Interviewer: How does an antibody grip a surface where greasy side chains lie right beside charged ones? That is the problem at this site on large ribosomal subunit protein bL20 from Campylobacter curvus.

The target is: MARVKTGVVRRRRHKKVLKLARGFFSARHKHFRKAKEQLERSLVYAYRDRRQKKRDFRRLWIVRINAACRLNDLSYSRFMNGLKKANIELDRKILADLAMNDAKAFAALAKQAKDALK

The starting antibody Fv is: VH: QVQLVQSGAEVKKPGSSVKVSCKASGGTFSKQSSSWVRQAPGQGLEYLGWILNLLGYTKYNEKFKGRVTITADKSTSTAYMELSSLRSEDTAVYYCARSEGTYNILANAFAYWGQGTMVTVSS VL: DVVMTQSPLSLPVTLGQPASISCRSSQSLLDSDGITYLYWFQQRPGQSPRRLIYKVSTRSSGVPDRFSGSGSGTDFTLKISRVEAEDVGVYYCMQNSIDGATFGQGTKLEIK

Structure prediction before any mutation:
């Protein structure tokens, strides 16, 4: 997070910023502090938004995988544990794509998971 | 230092098929993806398709769907790409590439490349 | 279909000087998992392609730190801070997805 100081060093840096942005930037020095605060808040919202989007898609992947597991007489938890015991490491994104697009391949994977749980 | 080794150059007639192999030593093949790319003389790179080696799950570039078949043999750690109904415009160097590691296969794709296989299609 | 457009297509550079290659995609490369699947490859004359950078800015193992990647959304840049003779070749950007990959046209870097 960039910080601009108000003393001698801050004035030089502040003056440089205003000089470069003259005509595109607020004319008042007091607006610099508010702009910094708004930038910091904007970065927090952007970070949270990316995190929320990631969580939402992970939930969708799990819903898709769980539905396919039920068609193969497994819970999601037992499927994932079975894959772990079978030493099969696949991303949930790929598992979800399989669940949606290739029921035969998913069923074969589910069988491997079932066999590993026995 | 790990190198994928592809089969040798081939000269083919129009209408025939070619099957290119891509092999590496190591125990991670079954947990990797294999991808195929070609490069016509003096041209850029063109994606053909990929396979999830464990399950044989494939995706193909629509331009080549119906002519390209990608397979994987876990017992020999070898991926194959077969292109049928060859035309002169299929003359190119064909490359295989593999993912790095066993997790996040898409992000870690194209980490290792084979030496390329020249396929020449001429009458 | 995601179209990848590079500029410039030809890049003559003086040894020791910086170089910059631009790549633009026809749609955002930020995927549903929060990862931006943007790659850079180097192909030296007569050789196979070599992955330089993946996930926009992560250097592959063995790639010198004079290579850096940046960008987001649809606009991406590969920078070489100081061009060396061994950097001659063609550079490609690429996007990847579960449905497949597409490459840019390539940028030929030459020493002038």
């Amino acid at each position: 997070m960039a910080r601009v100081k108000t003393g001698v060093v801050r004035r030089r840096r502040h003056k440089k910023v205003l000089k470069l942005a003259r005509g595109f930037f607020s004319a008042r020095h007091k607006h610099f502090r508010k702009a910094k605060e708004q930038l910091e808040r904007s970065l927090v919202y952007a970070y949270r938004d990316r995190r929320q989007k990631k969580r939402d898609f992970r939930r969708l992947w799990i819903v898709r995988i769980n539905a396919a597991c039920r068609l193969n007489d497994l819970s999601y938890s037992r499927f994932m544990n079975g894959l772990k015991k079978a030493n099969i490491e696949l991303d949930r994104k790929i598992l979800a794509d399989l669940a949606m697009n290739d029921a035969k391949a998913f069923a074969a994977l589910a069988k491997q998971a079932k066999d590993a749980l026995k | 230092q790990v190198q994928l080794v592809q089969s040798g150059a081939e000269v083919k007639k129009p209408g025939s098929s070619v099957k290119v192999s891509c092999k590496a030593s190591g125990g991670t093949f079954s947990k990797q993806s294999s991808s195929w790319v070609r490069q016509a003389p003096g041209q850029g790179l063109e994606y053909l398709g990929w396979i999830l080696n464990l399950l044989g799950y494939t995706k193909y570039n629509e331009k080549f769907k119906g002519r390209v078949t990608i397979t994987a043999d876990k017992s020999t750690s070898t991926a194959y790409m077969e292109l049928s109904s060859l035309r002169s415009e299929d003359t190119a160097v064909y490359y295989c590439a593999r993912s790095e590691g066993t997790y996040n296969i898409l992000a870690n794709a194209f980490a290792y490349w084979g030496q390329g296989t020249m396929v020449t299609v001429s009458s | 279909d995601v179209v990848m457009t590079q500029s410039p297509l030809s890049l003559p550079v003086t040894l020791g000087q910086p170089a910059s290659i631009s790549c633009r995609s026809s749609q955002s490369l930020l995927d549903s998992d929060g990862i931006t699947y943007l790659y850079w490859f180097q192909q030296r004359p007569g050789q196979s392609p070599r992955r330089l950078i993946y996930k926009v800015s992560t250097r592959s193992s063995g790639v010198p730190d004079r290579f850096s990647g940046s960008g987001s959304g649809t606009d991406f840049t590969l920078k070489i801070s100081r061009v060396e003779a061994e950097d001659v070749g063609v550079y490609y950007c690429m996007q990847n997805s579960i449905d497949g990959a597409t490459f840019g046209q390539g940028t030929k870097l030459e020493i002038k």

Designer: It has to cover nonpolar patches while leaving charges a partner or access to water. Every structure and binding effect here is computed, not measured. H: and L: mark the binder's heavy and light chains, each numbered sequentially; target residues have no prefix.

Interviewer: Would you expect H:Tyr57→Arg, in CDR-H2, to destabilise the complex?

Designer: Yes, it is likely destabilised. Tyrosine hydrogen-bonds to Asp97 and lies against Asp97, Leu98 and Asp102. Arginine makes a salt bridge to Asp97 and keeps Leu98 but loses Asp102, while H:Lys59 nears the like-charged Arg33. Charge pairing seems a poor trade for the ring, so tyrosine stays.

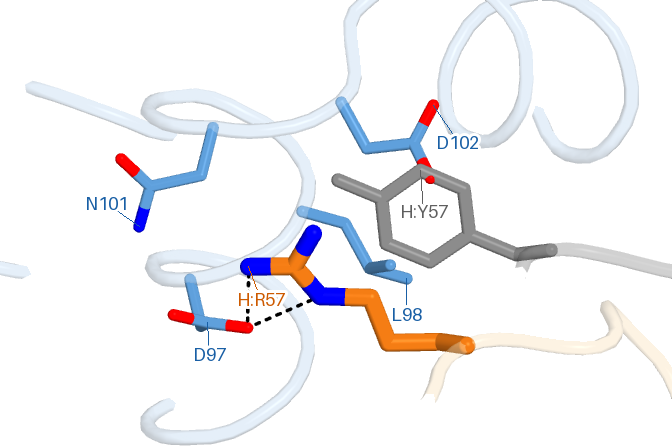
H:Tyr57→Arg, old side chain gray and new orange, with target Asp97, Leu98, Asn101 and Asp102 in blue. These views use one predicted model apiece and draw its polar contacts as dashes; some don't hold up in repeat predictions, and the text doesn't count them.

Interviewer: Does H:Tyr57→His + L:Asp31→Gln improve binding, or is it a liability?

Designer: Neither; it's predicted to be neutral. Histidine hydrogen-bonds to Asp97 and Asp102 and still meets Leu98, perhaps preserving the ring's role. In CDR-L1, glutamine turns a salt bridge with Lys93 into a hydrogen bond. Ties are not carried forward, so the start stands.

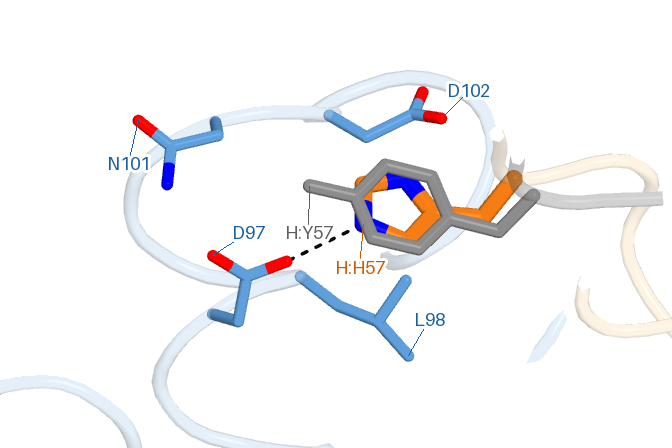
H:Tyr57→His with target Asp97, Leu98, Asn101 and Asp102.

Interviewer: Relative to the start, is the H:Tyr103→Lys + L:Ile98→Leu variant a tighter or looser binder?

Designer: Tighter, by prediction, and both replacements are kept. In CDR-H3, tyrosine rests on Asp91, whereas lysine meets Glu89, whose charge may suit it. In CDR-L3, leucine keeps isoleucine's contact with Asp97 and trades Ile94 for Lys93. Either replacement could be responsible.

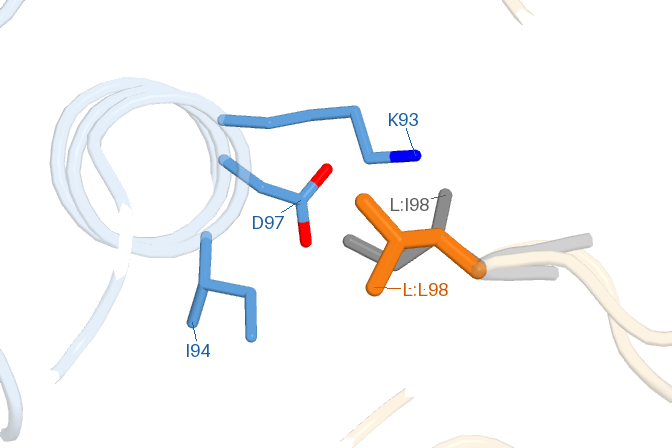
L:Ile98→Leu with target Lys93, Ile94 and Asp97.

Interviewer: Would H:Leu55→Met + L:Ser32→Gln destabilise this new complex?

Designer: No, stability likely stays the same. Methionine covers Leu98 and Leu109 as leucine does, and glutamine takes over serine's contact with Phe57. A flexible nonpolar chain appears to be an adequate substitute at H:55.

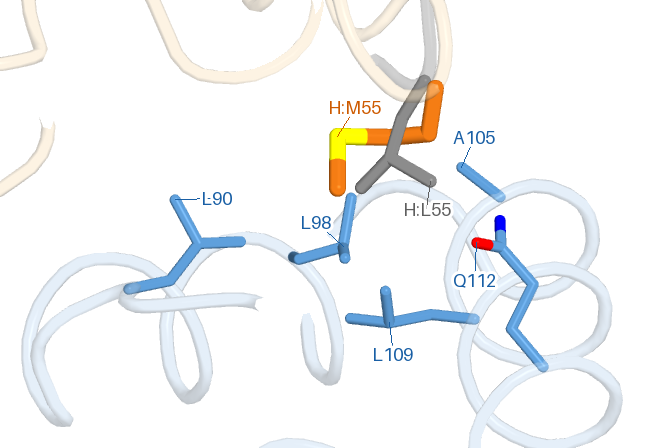
H:Leu55→Met with target Leu90, Leu98 and Leu109.

Interviewer: Is H:Ala109→Gly + L:Leu98→Phe an improvement or a liability?

Designer: Neither, as modelled. H:109 has no lasting target contact either way. Phenylalanine adds Ile94 to leucine's Lys93 and Asp97, and the CDR-H3 backbone gains hydrogen bonds to Asp91, but L:Asp33 loses its salt bridge to Lys93. These changes may cancel.

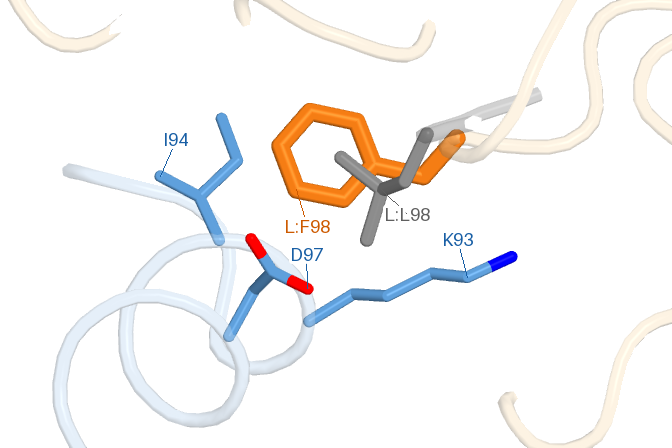
L:Leu98→Phe with target Lys93, Ile94 and Asp97.

Interviewer: Against the best design so far, is L:Ser60→Asp tighter or looser?

Designer: Neither; predicted affinity is about equal. This CDR-L2 position doesn't engage the target with either residue. Elsewhere, the H:Asn104 backbone gains a hydrogen bond to Asp91, while the bridge between L:Asp33 and Lys93 goes.

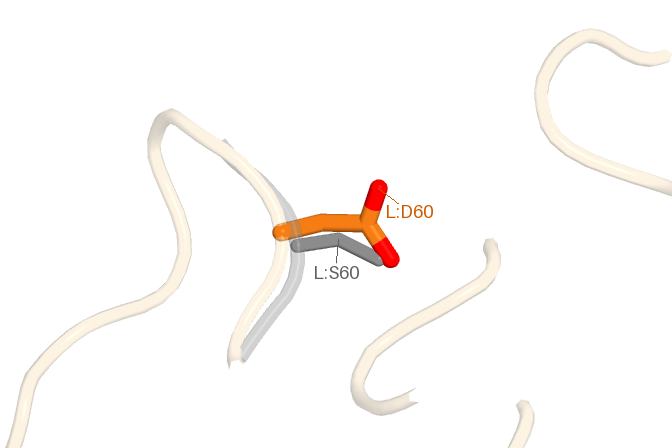
L:Ser60→Asp, with no target residue close enough to draw.

Interviewer: Would you expect H:Thr102→Ser + L:Ser60→Asp to destabilise the complex?

Designer: No, stability is likely unchanged. Threonine, in CDR-H3, hydrogen-bonds to Glu89, whereas serine simply rests against it, suggesting that this bond is dispensable. L:60 remains out of contact, and L:Asp33 again loses its salt bridge.

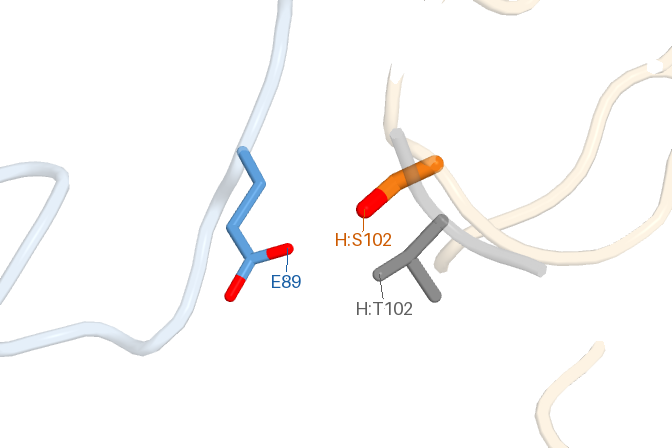
H:Thr102→Ser with target Glu89.

Interviewer: Does H:Leu54→Ser + L:Leu30→Glu help binding or hurt it?

Designer: It's a predicted liability, and is dropped. H:Leu54 touches Ile88 and L:Leu30 touches Arg50, but neither replacement holds a steady contact. Lost packing is the probable cost, though the blame can't be divided between them.

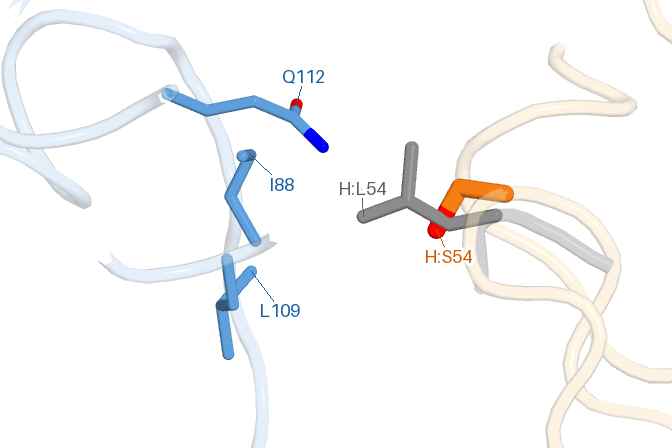
H:Leu54→Ser with target Ile88, Leu109 and Gln112.

Interviewer: Is the H:Ile105→Lys variant a tighter or looser binder?

Designer: Looser, by prediction. Isoleucine, in CDR-H3, sits against Ile94. Lysine gives that up, hydrogen-bonding to the Glu89 backbone and, through its own backbone, to Asp91; H:Leu55 also leaves Leu98. The polar gains apparently don't repay the disturbed nonpolar fit, so isoleucine stays.

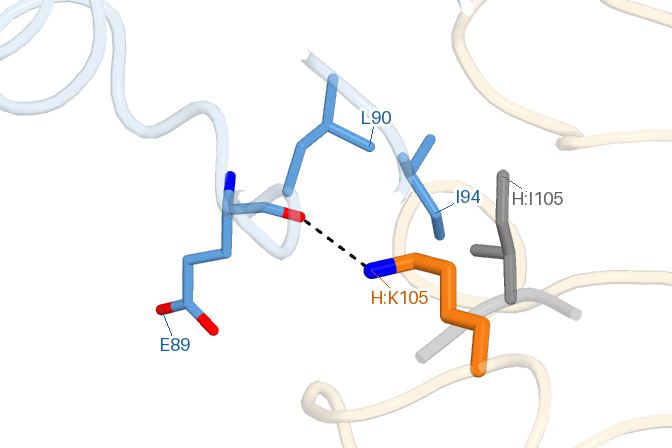
H:Ile105→Lys with target Glu89, Leu90 and Ile94.

Interviewer: Would H:Leu55→Phe destabilise the complex?

Designer: Yes, that is the expectation, so leucine remains. The ring keeps Leu98 and Leu109 and also reaches Leu90 and Ala105, but H:Leu52 loses its hold on Leu90. A rigid, bulky group may crowd its neighbour where leucine or methionine fits. Touching more residues need not mean fitting better.

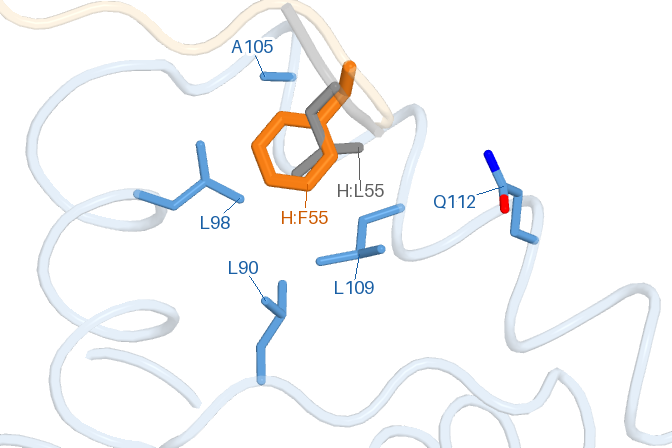
H:Leu55→Phe with target Leu90, Leu98, Ala105 and Leu109.

Interviewer: Does H:Ser34→Ile + H:Thr102→Leu improve binding, or is it a liability?

Designer: It improves predicted binding, and both are carried forward. Leucine exchanges threonine's hydrogen bond to Glu89 for contact with Ile88 and Leu90, plausibly shielding them from water. H:34, in CDR-H1, has no steady target contact before or after, but could contribute indirectly, so the credit belongs to the pair.

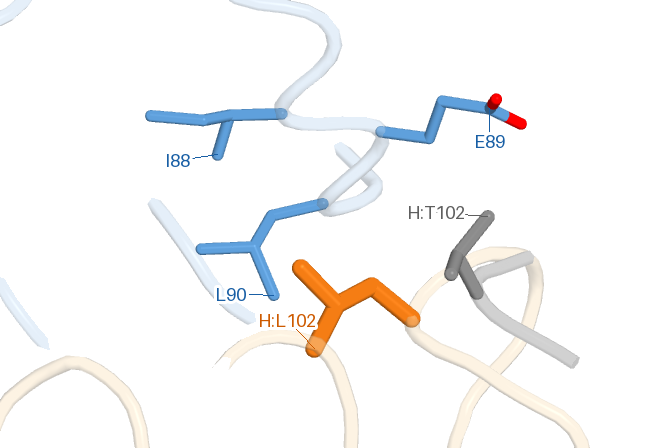
H:Thr102→Leu with target Ile88, Glu89 and Leu90.

Interviewer: Relative to that design, is H:Ser30→Asn tighter or looser?

Designer: Neither; computed affinity roughly matches. Serine and asparagine both lack a lasting target contact at this CDR-H1 position, consistent with a change that matters little.

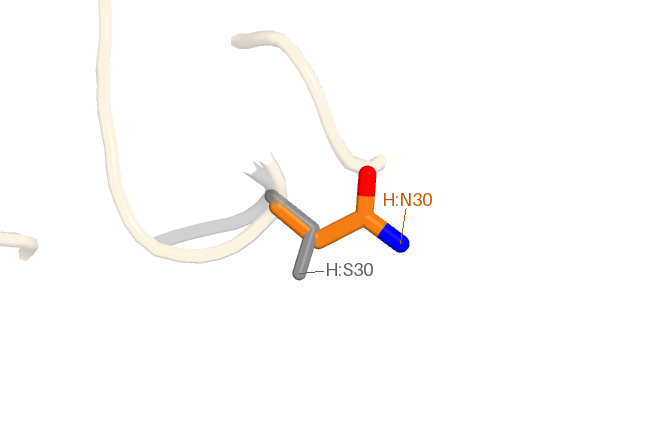
H:Ser30→Asn, with no target residue near enough to show.

Interviewer: Would you expect H:Gln32→Phe to destabilise the complex?

Designer: No, the complex is likely stabilised, making this the best design so far. Neither residue steadily touches the target from this CDR-H1 position. Elsewhere, H:Leu106 gains contact with Ile94 and L:Leu98 loses it. The loops may settle differently, but the contacts don't really explain the gain.

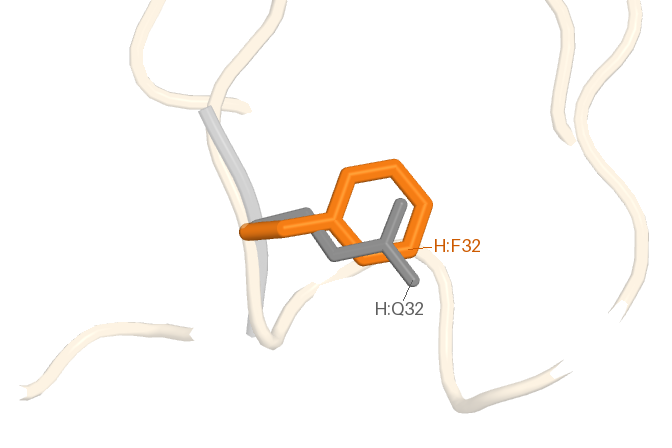
H:Gln32→Phe, with no target residue close enough to draw.

Interviewer: On this background, is H:Tyr57→Arg an improvement or a liability?

Designer: A predicted liability again, so tyrosine stays. Arginine forms salt bridges with Asp97 and Asp102, but the ring's packing against Asn101 and Asp102 disappears, as does the bridge from H:Lys59 to Asp97. Arginine may be competing for a charge that already has a partner.

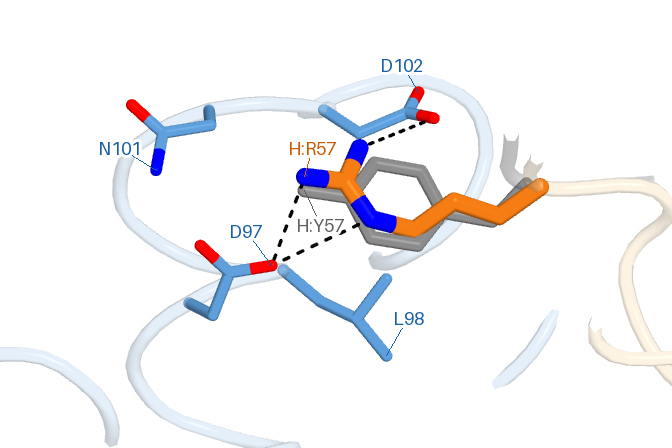
H:Tyr57→Arg with target Asp97, Leu98, Asn101 and Asp102.

Interviewer: Does H:Ile105→Pro make a tighter or looser binder?

Designer: Looser, as modelled, and it isn't kept. Proline still meets Ile94, but H:Leu102 loses Ile88, H:Leu106 loses Ile94, and H:Lys31 loses its hydrogen bond to the Asn87 backbone. Proline's constrained backbone may reshape CDR-H3 at its neighbours' expense.

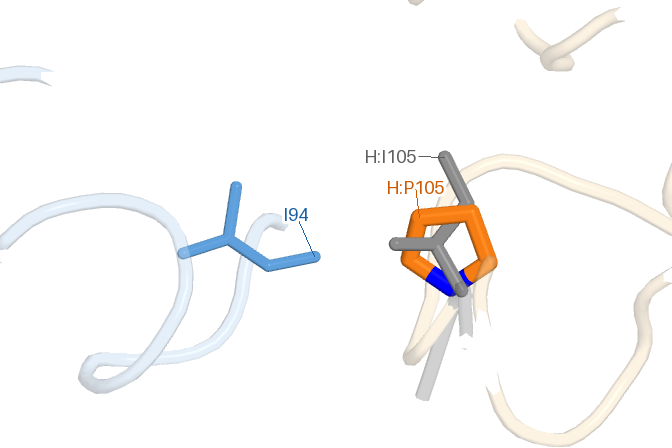
H:Ile105→Pro with target Ile94.

Interviewer: Would H:Lys103→Arg destabilise the complex?

Designer: No, stability likely stays the same. Lysine now only grazes Glu89, and arginine merely brushes Glu89 and Asp91. With such marginal contact, the two positive side chains seem interchangeable.

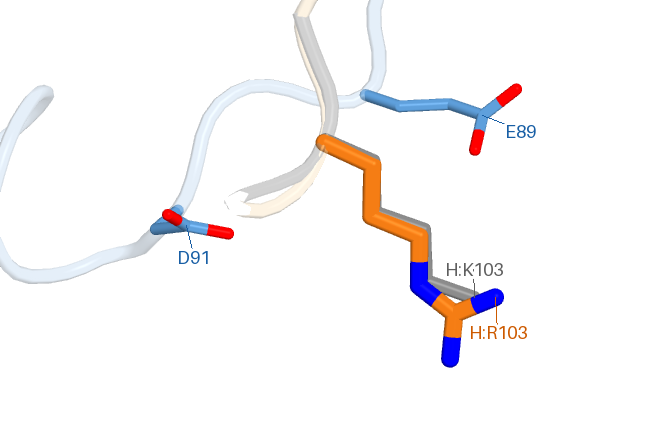
H:Lys103→Arg with target Glu89 and Asp91.

Interviewer: Does H:Tyr57→Thr + H:Leu102→Phe improve binding, or is it a liability?

Designer: It's a predicted liability, and is set aside. Threonine keeps Leu98 and hydrogen-bonds to Asp102, but loses tyrosine's contacts with Asp97 and Asn101. Phenylalanine adds Glu89 to Ile88 and Leu90, while H:Leu106 comes off Ile94. The missing ring at H:57, the added bulk at H:102, or both could be responsible.

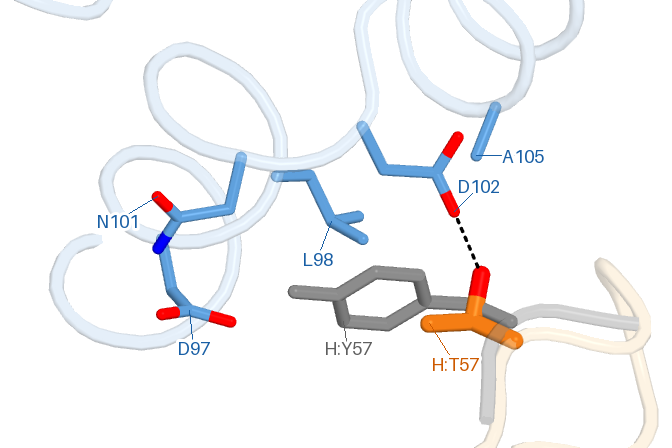
H:Tyr57→Thr with target Asp97, Leu98, Asn101 and Asp102.

Interviewer: Which design is best overall?

Designer: The one carrying H:Gln32→Phe + H:Ser34→Ile + H:Thr102→Leu + H:Tyr103→Lys + L:Ile98→Leu. Its predicted binding is far better than the start's, and its interface is modelled with confidence.

Its sequence is: VH: QVQLVQSGAEVKKPGSSVKVSCKASGGTFSKFSISWVRQAPGQGLEYLGWILNLLGYTKYNEKFKGRVTITADKSTSTAYMELSSLRSEDTAVYYCARSEGLKNILANAFAYWGQGTMVTVSS VL: DVVMTQSPLSLPVTLGQPASISCRSSQSLLDSDGITYLYWFQQRPGQSPRRLIYKVSTRSSGVPDRFSGSGSGTDFTLKISRVEAEDVGVYYCMQNSLDGATFGQGTKLEIK

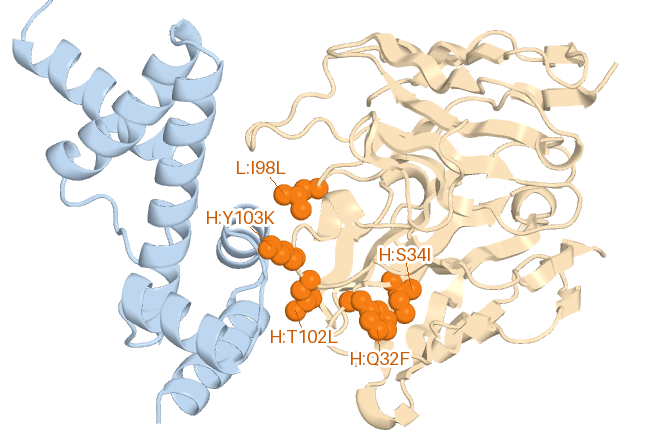
The final complex, target pale blue and binder pale orange, with side chains that differ from the start as orange spheres.

Interviewer: What does this target want from a binder?

Designer: The predictions favor medium-sized aliphatic side chains over its nonpolar surface: H:Leu52, H:Leu54 and H:Leu102 around Ile88 and Leu90, H:Leu55 against Leu98 and Leu109, and H:Ile105 and H:Leu106 on Ile94. At H:57 they favor a hydrogen-bonding aromatic ring, with H:Lys59 supplying the positive charge for Asp97.

On the light chain, L:Leu98 lies along Lys93 and Asp97, while L:Asp31 and L:Asp33 pair with Lys93, although each bridge is lost in some neutral variant. Away from direct contact, phenylalanine is favored at H:32.

The predictions argue against arginine at H:57, phenylalanine at H:55, and lysine or proline at H:105. They also disfavor making H:54 and L:30 polar together, or combining threonine at H:57 with phenylalanine at H:102. Overall, they favor keeping the nonpolar fit intact over adding salt bridges or bulk that disturb it.